The target is a DinB family protein from Leucobacter. Its sequence, which may cover only one domain, is: MTENLPKYGEPTDWHTVDSVRTPSEPGEPAPWEDAEHIPTASLNDVLNVAREQVLEFAPALPPELVEAGKCPASYRVAHLMQARNLWNATEPDRSAYGDDGFSIPARPLDWIVRQMLRPKTPIPVAL

The site centres on a hydrophobic, helical surface formed by Val77, Leu80, Met81, Trp111, Ile112 and Met116. Arg76, Arg84 and a loop running from Pro29 to Glu33 lie toward one side, and the proline-rich tail from Pro119 to Leu127 lies toward the other.

The binder is a 74-residue minibinder with three helices, and it starts as: DEDDEASSEFAAMAAYFVRIFLEYYGPYILAMPDDEEAVEFFRRFIKQYFSPREQERNVKLFRRLLREERERAQ

This is the structural model for those sequences.
């Protein structure tokens, strides 16, 4: 887990409300197109839950990264995808979304996200 | 050595997603003689993960990666 992981293991940040709503470059799609329509508090909640689920399942990070609040690029991708999965899982309950509010269902880490974090075949680094 | 045009974070995530999908369903997908049948199967699968516009972006990437995988299998 050292210098030989430069492309997908290079330290980066976990996603935030701002990063999922902000296109990488002008004219490009945002990382999560529907995030602009999610109330900020709800979006923050799904991102926090997803992050904890990734950390619980993924291979342990070096303490240096944990203390810095950093993660590998693959964890950042997994973070985003799981946050989407959690939000999408609320869709049946969102018909009561008006006055009743919303809650994050107790959903496990999605199987595709698990494959992003512990791949059986290395995912191409030039993604 | 295929280069991904992941100039955006969405494209990077979609590339991870599609490659995992092909790793898991590749034998089934490659057995389909009609690419449009494979695309339709993929569309049904990704509906639960992405918005309609995101689905179209994923389908575009899927077609490219499927073509590459078919060439590799020859």
């Amino acid at each position: 887990m050292t210098e030989n992981l430069p492309k997908y293991g290079e330290p980066t940040d976990w996603h935030t409300v701002d990063s999922v709503r902000t296109p990488s470059e002008p004219g490009e799609p945002a990382p999560w197109e529907d995030a602009e329509h999610i109330p900020t508090a709800s979006l923050n909640d799904v991102l926090n839950v997803a992050r904890e689920q990734v950390l619980e399942f993924a291979p342990a990070l070096p303490p240096e990264l944990v203390e810095a609040g950093k993660c590998p690029a693959s964890y950042r991708v997994a973070h985003l995808m799981q946050a989407r999965n959690l939000w999408n899982a609320t869709e049946p309950d969102r018909s009561a979304y008006g006055d009743d509010g919303f809650s994050i269902p107790a959903r496990p880490l999605d199987w595709i996200v698990r494959q992003m974090l512990r791949p059986k075949t290395p995912i191409p680094v030039a993604l | 050595d295929e280069d991904d045009e992941a100039s955006s974070e969405f494209a990077a995530m979609a590339a991870y997603f599609v490659r995992i999908f092909l790793e898991y369903y590749g034998p089934y997908i490659l057995a389909m003689p009609d690419d449009e049948e494979a695309v339709e199967f993929f569309r049904r699968f990704i509906k639960q993960y992405f918005s309609p516009r995101e689905q179209e972006r994923n389908v575009k990437l899927f077609r490219r990666l499927l073509r590459e995988e078919r060439e590799r299998a020859q």

Every structure and binding outcome here comes from computation, and none has been measured. Each mutant is made from, and compared with, the best design so far, called the incumbent.

The first mutant is Y16N, in helix 1, where the binder's Tyr16 lies against the target's Ser74, Val77 and Met116. Predicted affinity decreases sharply, and the binder is no longer placed reliably. Asparagine is short and polar, so it probably cannot cover the valine and methionine as the ring does.

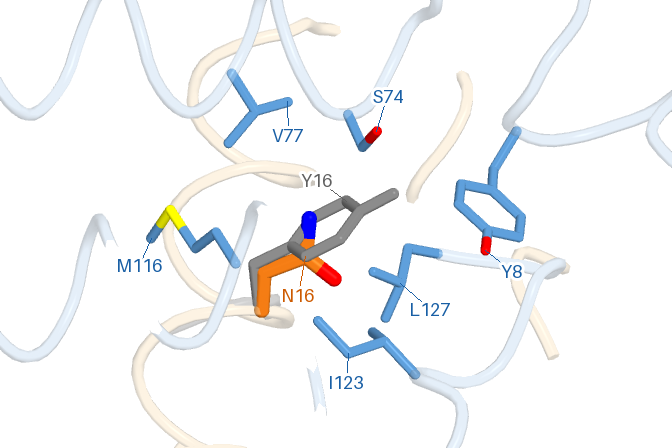
Y16N laid onto the incumbent's pose near the target's Ser74, Val77 and Met116, with the old side chain gray, the new one orange and target residues blue. The close-ups each come from a single predicted structure, whose polar contacts are dashed; the discussion ignores those that don't recur across predictions.

R53F changes an arginine in helix 3 that rests against the target's Glu33 and forms a salt bridge with it. The mutant ranks far worse, with no dependable binding position. Phenylalanine keeps the bulk but offers the carboxylate neither a charge nor a hydrogen bond, which likely explains the loss.

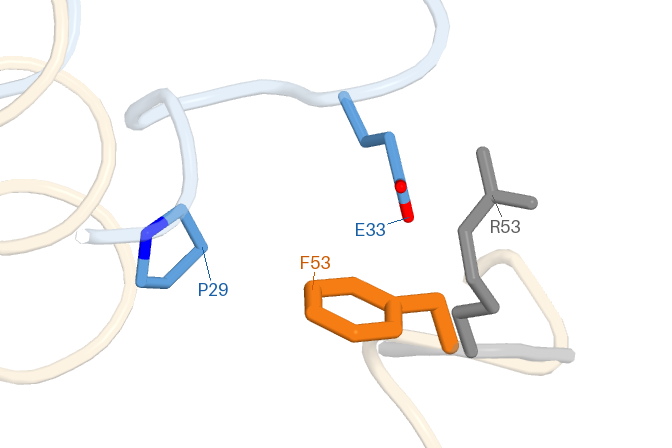
R53F laid onto the incumbent's pose, with the target's Pro29 and Glu33.

In helix 2, Y49V replaces a tyrosine that touches the target's Met81, Asn85, Asp110 and Ile112 and hydrogen bonds to Asp110. It comes out far behind in the prediction, and the arrangement of the complex becomes uncertain. Valine is hydrophobic too, but it presumably lacks the reach to span these residues, and it has no hydroxyl for the aspartate.

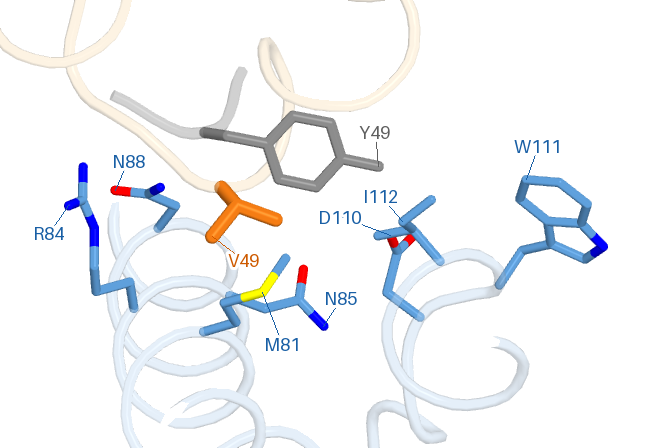
Y49V with the target's Met81, Asn85, Asp110 and Ile112.

I20Q alters the helix 1 isoleucine that nestles among the target's Ile112, Gln115 and Met116. This mutant scores far below the incumbent and yields no trustworthy pose. The likely cost is that of burying a polar amide against a largely nonpolar patch.

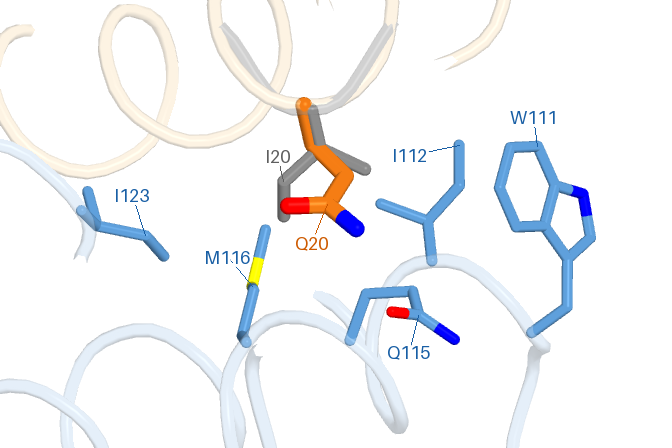
I20Q laid onto the incumbent's pose, with the target's Ile112, Gln115 and Met116.

One turn along, Y24H swaps the ring that leans on the target's Trp111 for a smaller, more polar one. Predicted affinity drops steeply, and the model cannot settle on a placement. Histidine may sit poorly beside the tryptophan, but the contacts alone do not explain so large an effect.

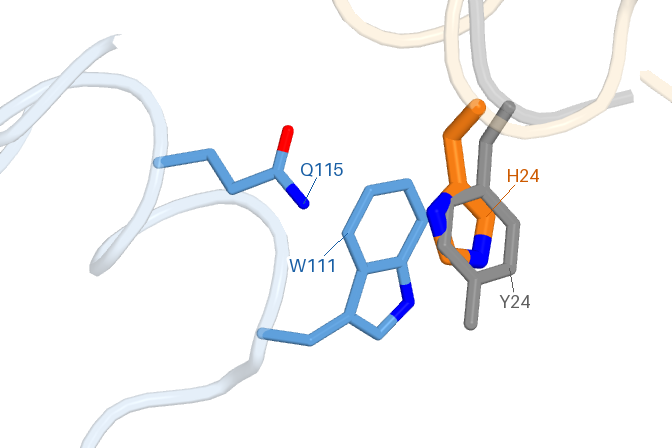
Y24H beside the target's Trp111 and Gln115.

F10Q changes a phenylalanine early in helix 1 that touches the target's Pro31. The mutant ranks about level with the incumbent and is not kept. Gln10 contacts the target's Pro29 and Pro31 and hydrogen bonds to Glu33 and the backbone of Ala30. Elsewhere, the binder's Tyr49 gains a backbone hydrogen bond to the target's Arg84, while its Ser8, Phe50 and Ser51 lose their contacts with Glu28, Arg84 and Glu33, respectively. Gains and losses appear to cancel.

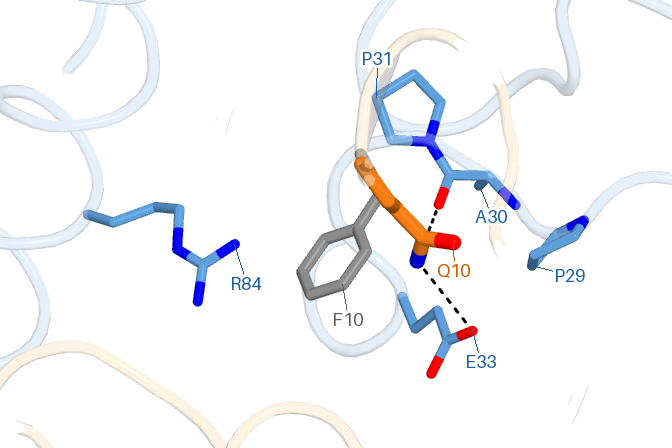
F10Q with the target's Pro29, Ala30, Pro31 and Glu33.

D4E, A15E and R19Q come together, the first in the binder's opening loop and the others in helix 1. None of the old residues holds a steady contact with the target. The mutant ranks much worse and has no reliable pose. Lost contacts cannot explain this. The added negative charge or an effect on the helix might, but the changes cannot be separated.

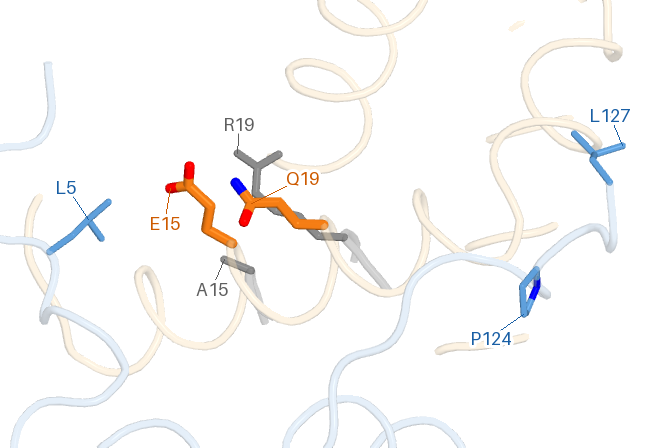
A15E and R19Q near the target's Leu5, Pro124 and Leu127.

Another mutant combines S8K, M13F and F45K. The binder's Ser8 touches the target's Glu28, Met13 fits among Val77, Leu80, Met81 and Arg84, and Phe45 in helix 2 covers Trp111 and Ile112. The combination falls far behind in the prediction, leaving the binder's position unresolved. A rigid ring may not fit where methionine bends into place, and lysine would bring a charge to a hydrophobic patch, though no single change can be blamed.

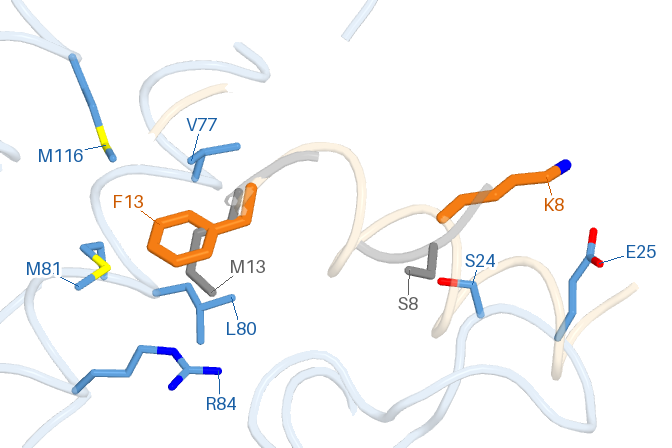
S8K and M13F laid onto the incumbent's pose, with target residues including Ser24, Val77, Leu80 and Met81.

E9D shortens a helix 1 glutamate that touches the target's Pro31 and forms a salt bridge with Arg76. Predicted affinity increases, and the mutant becomes the incumbent. Asp9 keeps both interactions and adds a contact with the target's His15, although the binder's Ser8 lets go of Glu28. The shorter side chain may hold the same charge in place with less loss of flexibility.

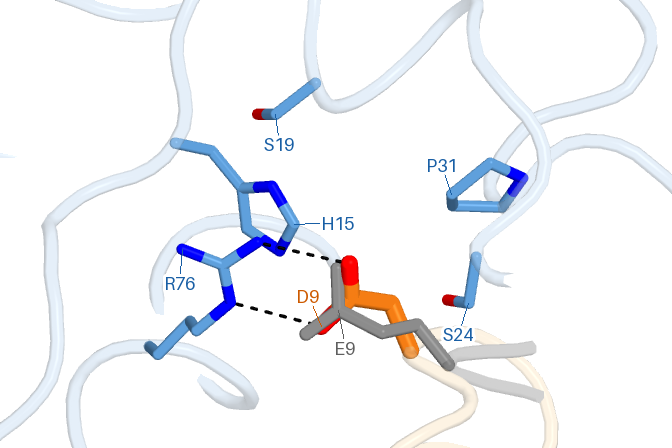
E9D with the target's His15, Pro31 and Arg76.

F10E, L30Y and E54N are tried as a group. The binder's Phe10 touches the target's Pro31, and Leu30 has no steady partner on the target. Glu54, in helix 3, forms a salt bridge with the target's Arg84 and lies against Glu33, hydrogen bonding to its backbone despite their like charges. The mutant scores far below the incumbent, without a credible pose. Losing the salt bridge and adding an acid near Glu33 are both plausible causes, but neither is isolated here.

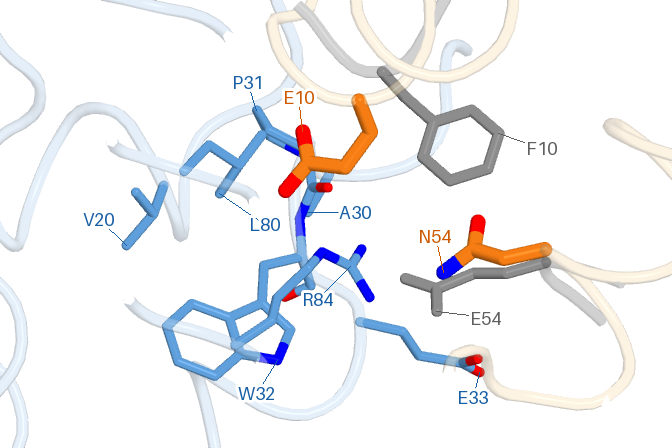
F10E and E54N laid onto the incumbent's pose, with the target's Pro31, Glu33 and Arg84.

A12L enlarges a helix 1 alanine that only grazes the target's Val77. It comes out ahead in the prediction and is carried forward alongside Asp9. Leu12 now sits firmly against Val77, probably filling space that the methyl group leaves open. Farther along, the binder's Arg19 meets the target's Ile123, Glu23 recovers a hydrogen bond to Thr121 and Tyr25 returns to Trp111, while Ile20 slips off that tryptophan.

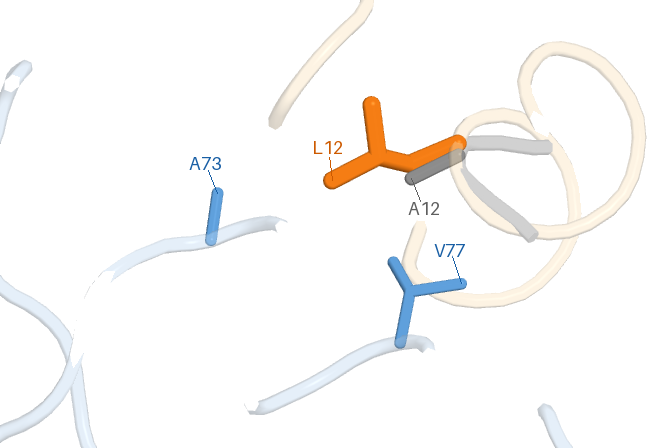
A12L with the target's Ala73 and Val77.

E23R reverses the charge of the helix 1 residue that hydrogen bonds to the target's Thr121. Predicted affinity is essentially unchanged, so the incumbent stays. Arg23 keeps a bond to Thr121 and also reaches the backbone of Thr121 and Pro122, as suits a long hydrogen bond donor. The binder's Tyr25 loses touch with Trp111, which may offset that gain.

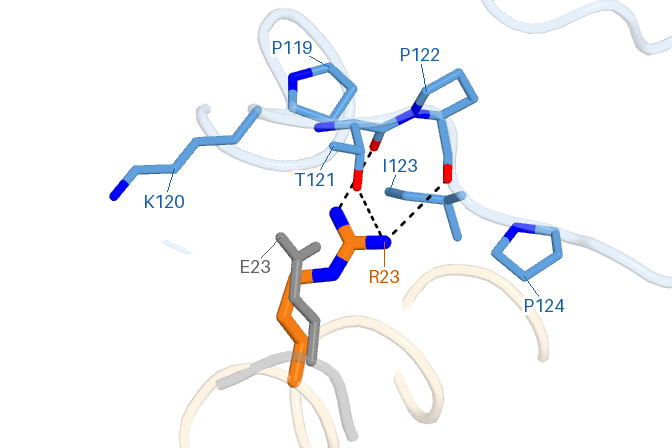
E23R with the target's Thr121, Pro122 and neighbouring tail residues.

I20W, Y49M and R72W make up the next mutant. The binder's Ile20 contacts the target's Ile112, Gln115, Met116 and Ile123. Tyr49 touches Met81, Asp110 and Ile112, with a hydrogen bond to Asp110 and another from its backbone to Arg84, while Arg72 in helix 3 makes no lasting contact. The mutant ranks far worse, and its placement is uncertain. Tryptophan may crowd position 20, and methionine, like valine, has no hydroxyl for Asp110, but their shares of the loss are unknown.

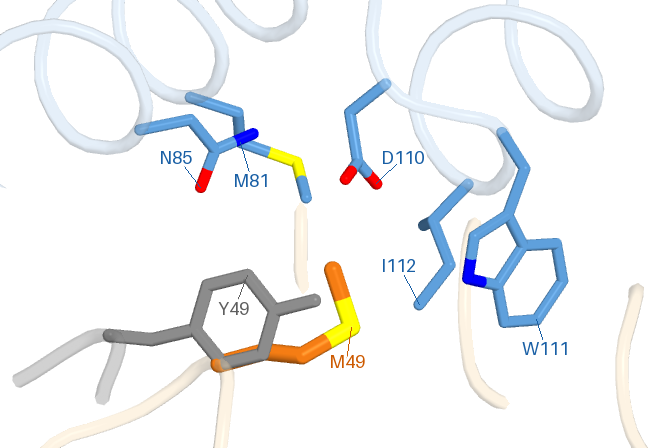
Y49M with the target's Met81, Asn85, Asp110 and Ile112.

Y24Q returns to the binder tyrosine that rests on the target's Trp111. The mutant scores about the same as the incumbent and is not adopted. Gln24 still lies against Trp111, and the binder's Ile20 regains contact with it. An aromatic ring therefore seems dispensable here. Why histidine fares so differently is unclear, though it is tested in an earlier design.

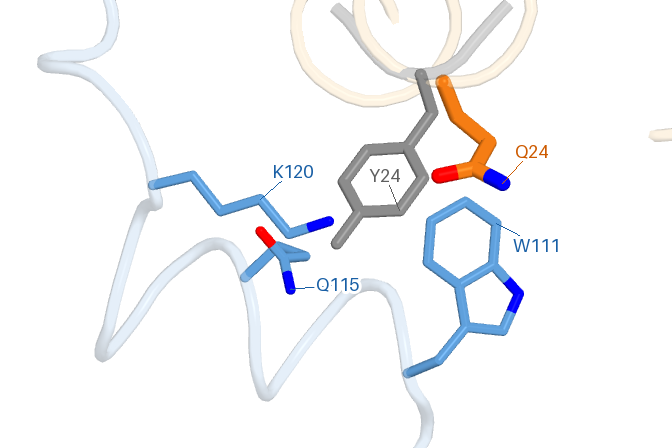
Y24Q with the target's Trp111, Gln115 and Lys120.

E23R and Y24Q are then combined with G26R, all in helix 1. In the incumbent, Glu23 hydrogen bonds to the target's Thr121, Tyr24 touches Trp111, and Gly26 has no steady target contact. This mutant ranks better and becomes the incumbent, carrying all three changes. Arg23 bonds to Thr121 and to the backbone of Thr121 and Pro122, while Gln24 and Ile20 both touch Trp111. Arg26 finds no steady partner. Replacing glycine may stabilize the helix, or the changes may work only together; without G26R alone, the credit cannot be assigned.

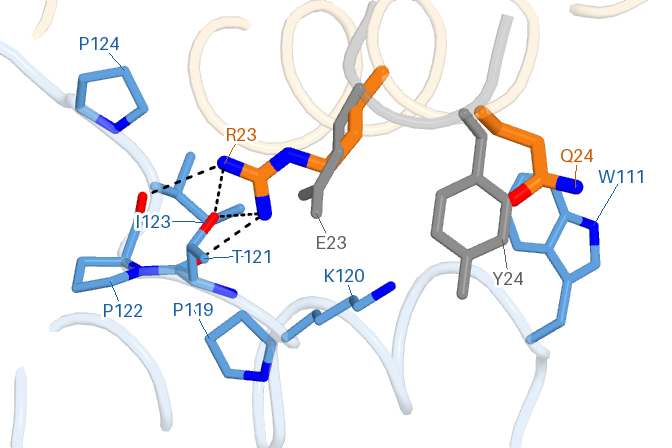
E23R and Y24Q with the target's Trp111, Thr121 and Pro122.

E54Q removes the charge from the binder glutamate that pairs with the target's Arg84 and bonds to the backbone of the like-charged Glu33. Predicted affinity decreases greatly. The pose shifts, and Gln54 merely brushes the target's Pro31. The binder's Arg53 picks up Pro29, but Asp9 loses His15, Met13 loses Arg84 and Phe50 loses Met81. Since glutamine is nearly the same size, the salt bridge probably outweighs any repulsion from Glu33. That also fits the result for the mutant containing E54N.

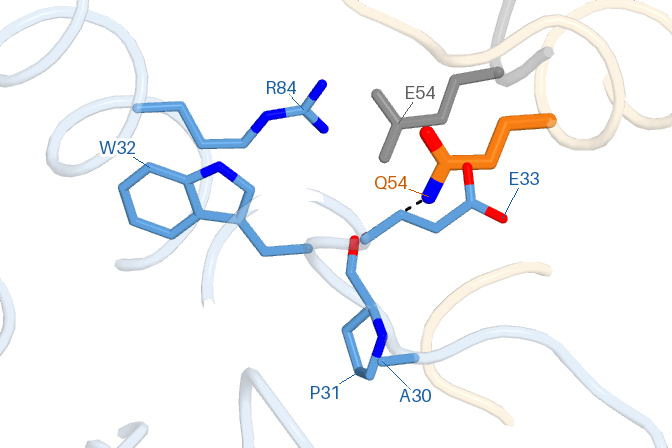
E54Q with the target's Pro31, Glu33 and Arg84.

The best design overall carries E9D, A12L, E23R, Y24Q and G26R. It ranks far better than the start, its interface is predicted with confidence, and its sequence is: DEDDEASSDFALMAAYFVRIFLRQYRPYILAMPDDEEAVEFFRRFIKQYFSPREQERNVKLFRRLLREERERAQ

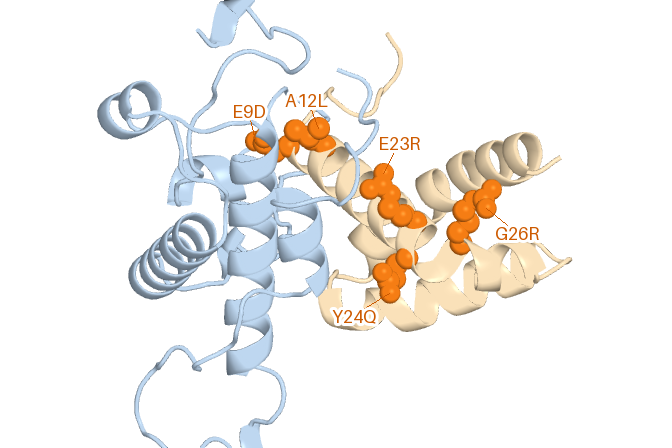
The final complex, with the target pale blue, the binder pale orange and the side chains that differ from the start shown as orange spheres.

The predictions favor a binder that covers the target's hydrophobic surface with well-fitted side chains: leucine at binder position 12 against Val77, tyrosine at 16 over Val77 and Met116, isoleucine at 20 against Ile112 and Met116, and tyrosine at 49 reaching from Met81 to Asp110. The binder's Met13, Phe17 and Phe45 complete this core, though none is tested alone.

Around the core, the predictions favor matched charges, with aspartate at 9 for the target's Arg76, arginine at 53 for Glu33 and glutamate at 54 for Arg84. Positions 10 and 24 tolerate glutamine, and arginine at 23 reaches the backbone of the target's tail, with a predicted gain only in company with Gln24 and Arg26. The changes to avoid are polar replacements at 16 or 20, a short side chain at 49, histidine at 24 and loss of the charge at 53 or 54.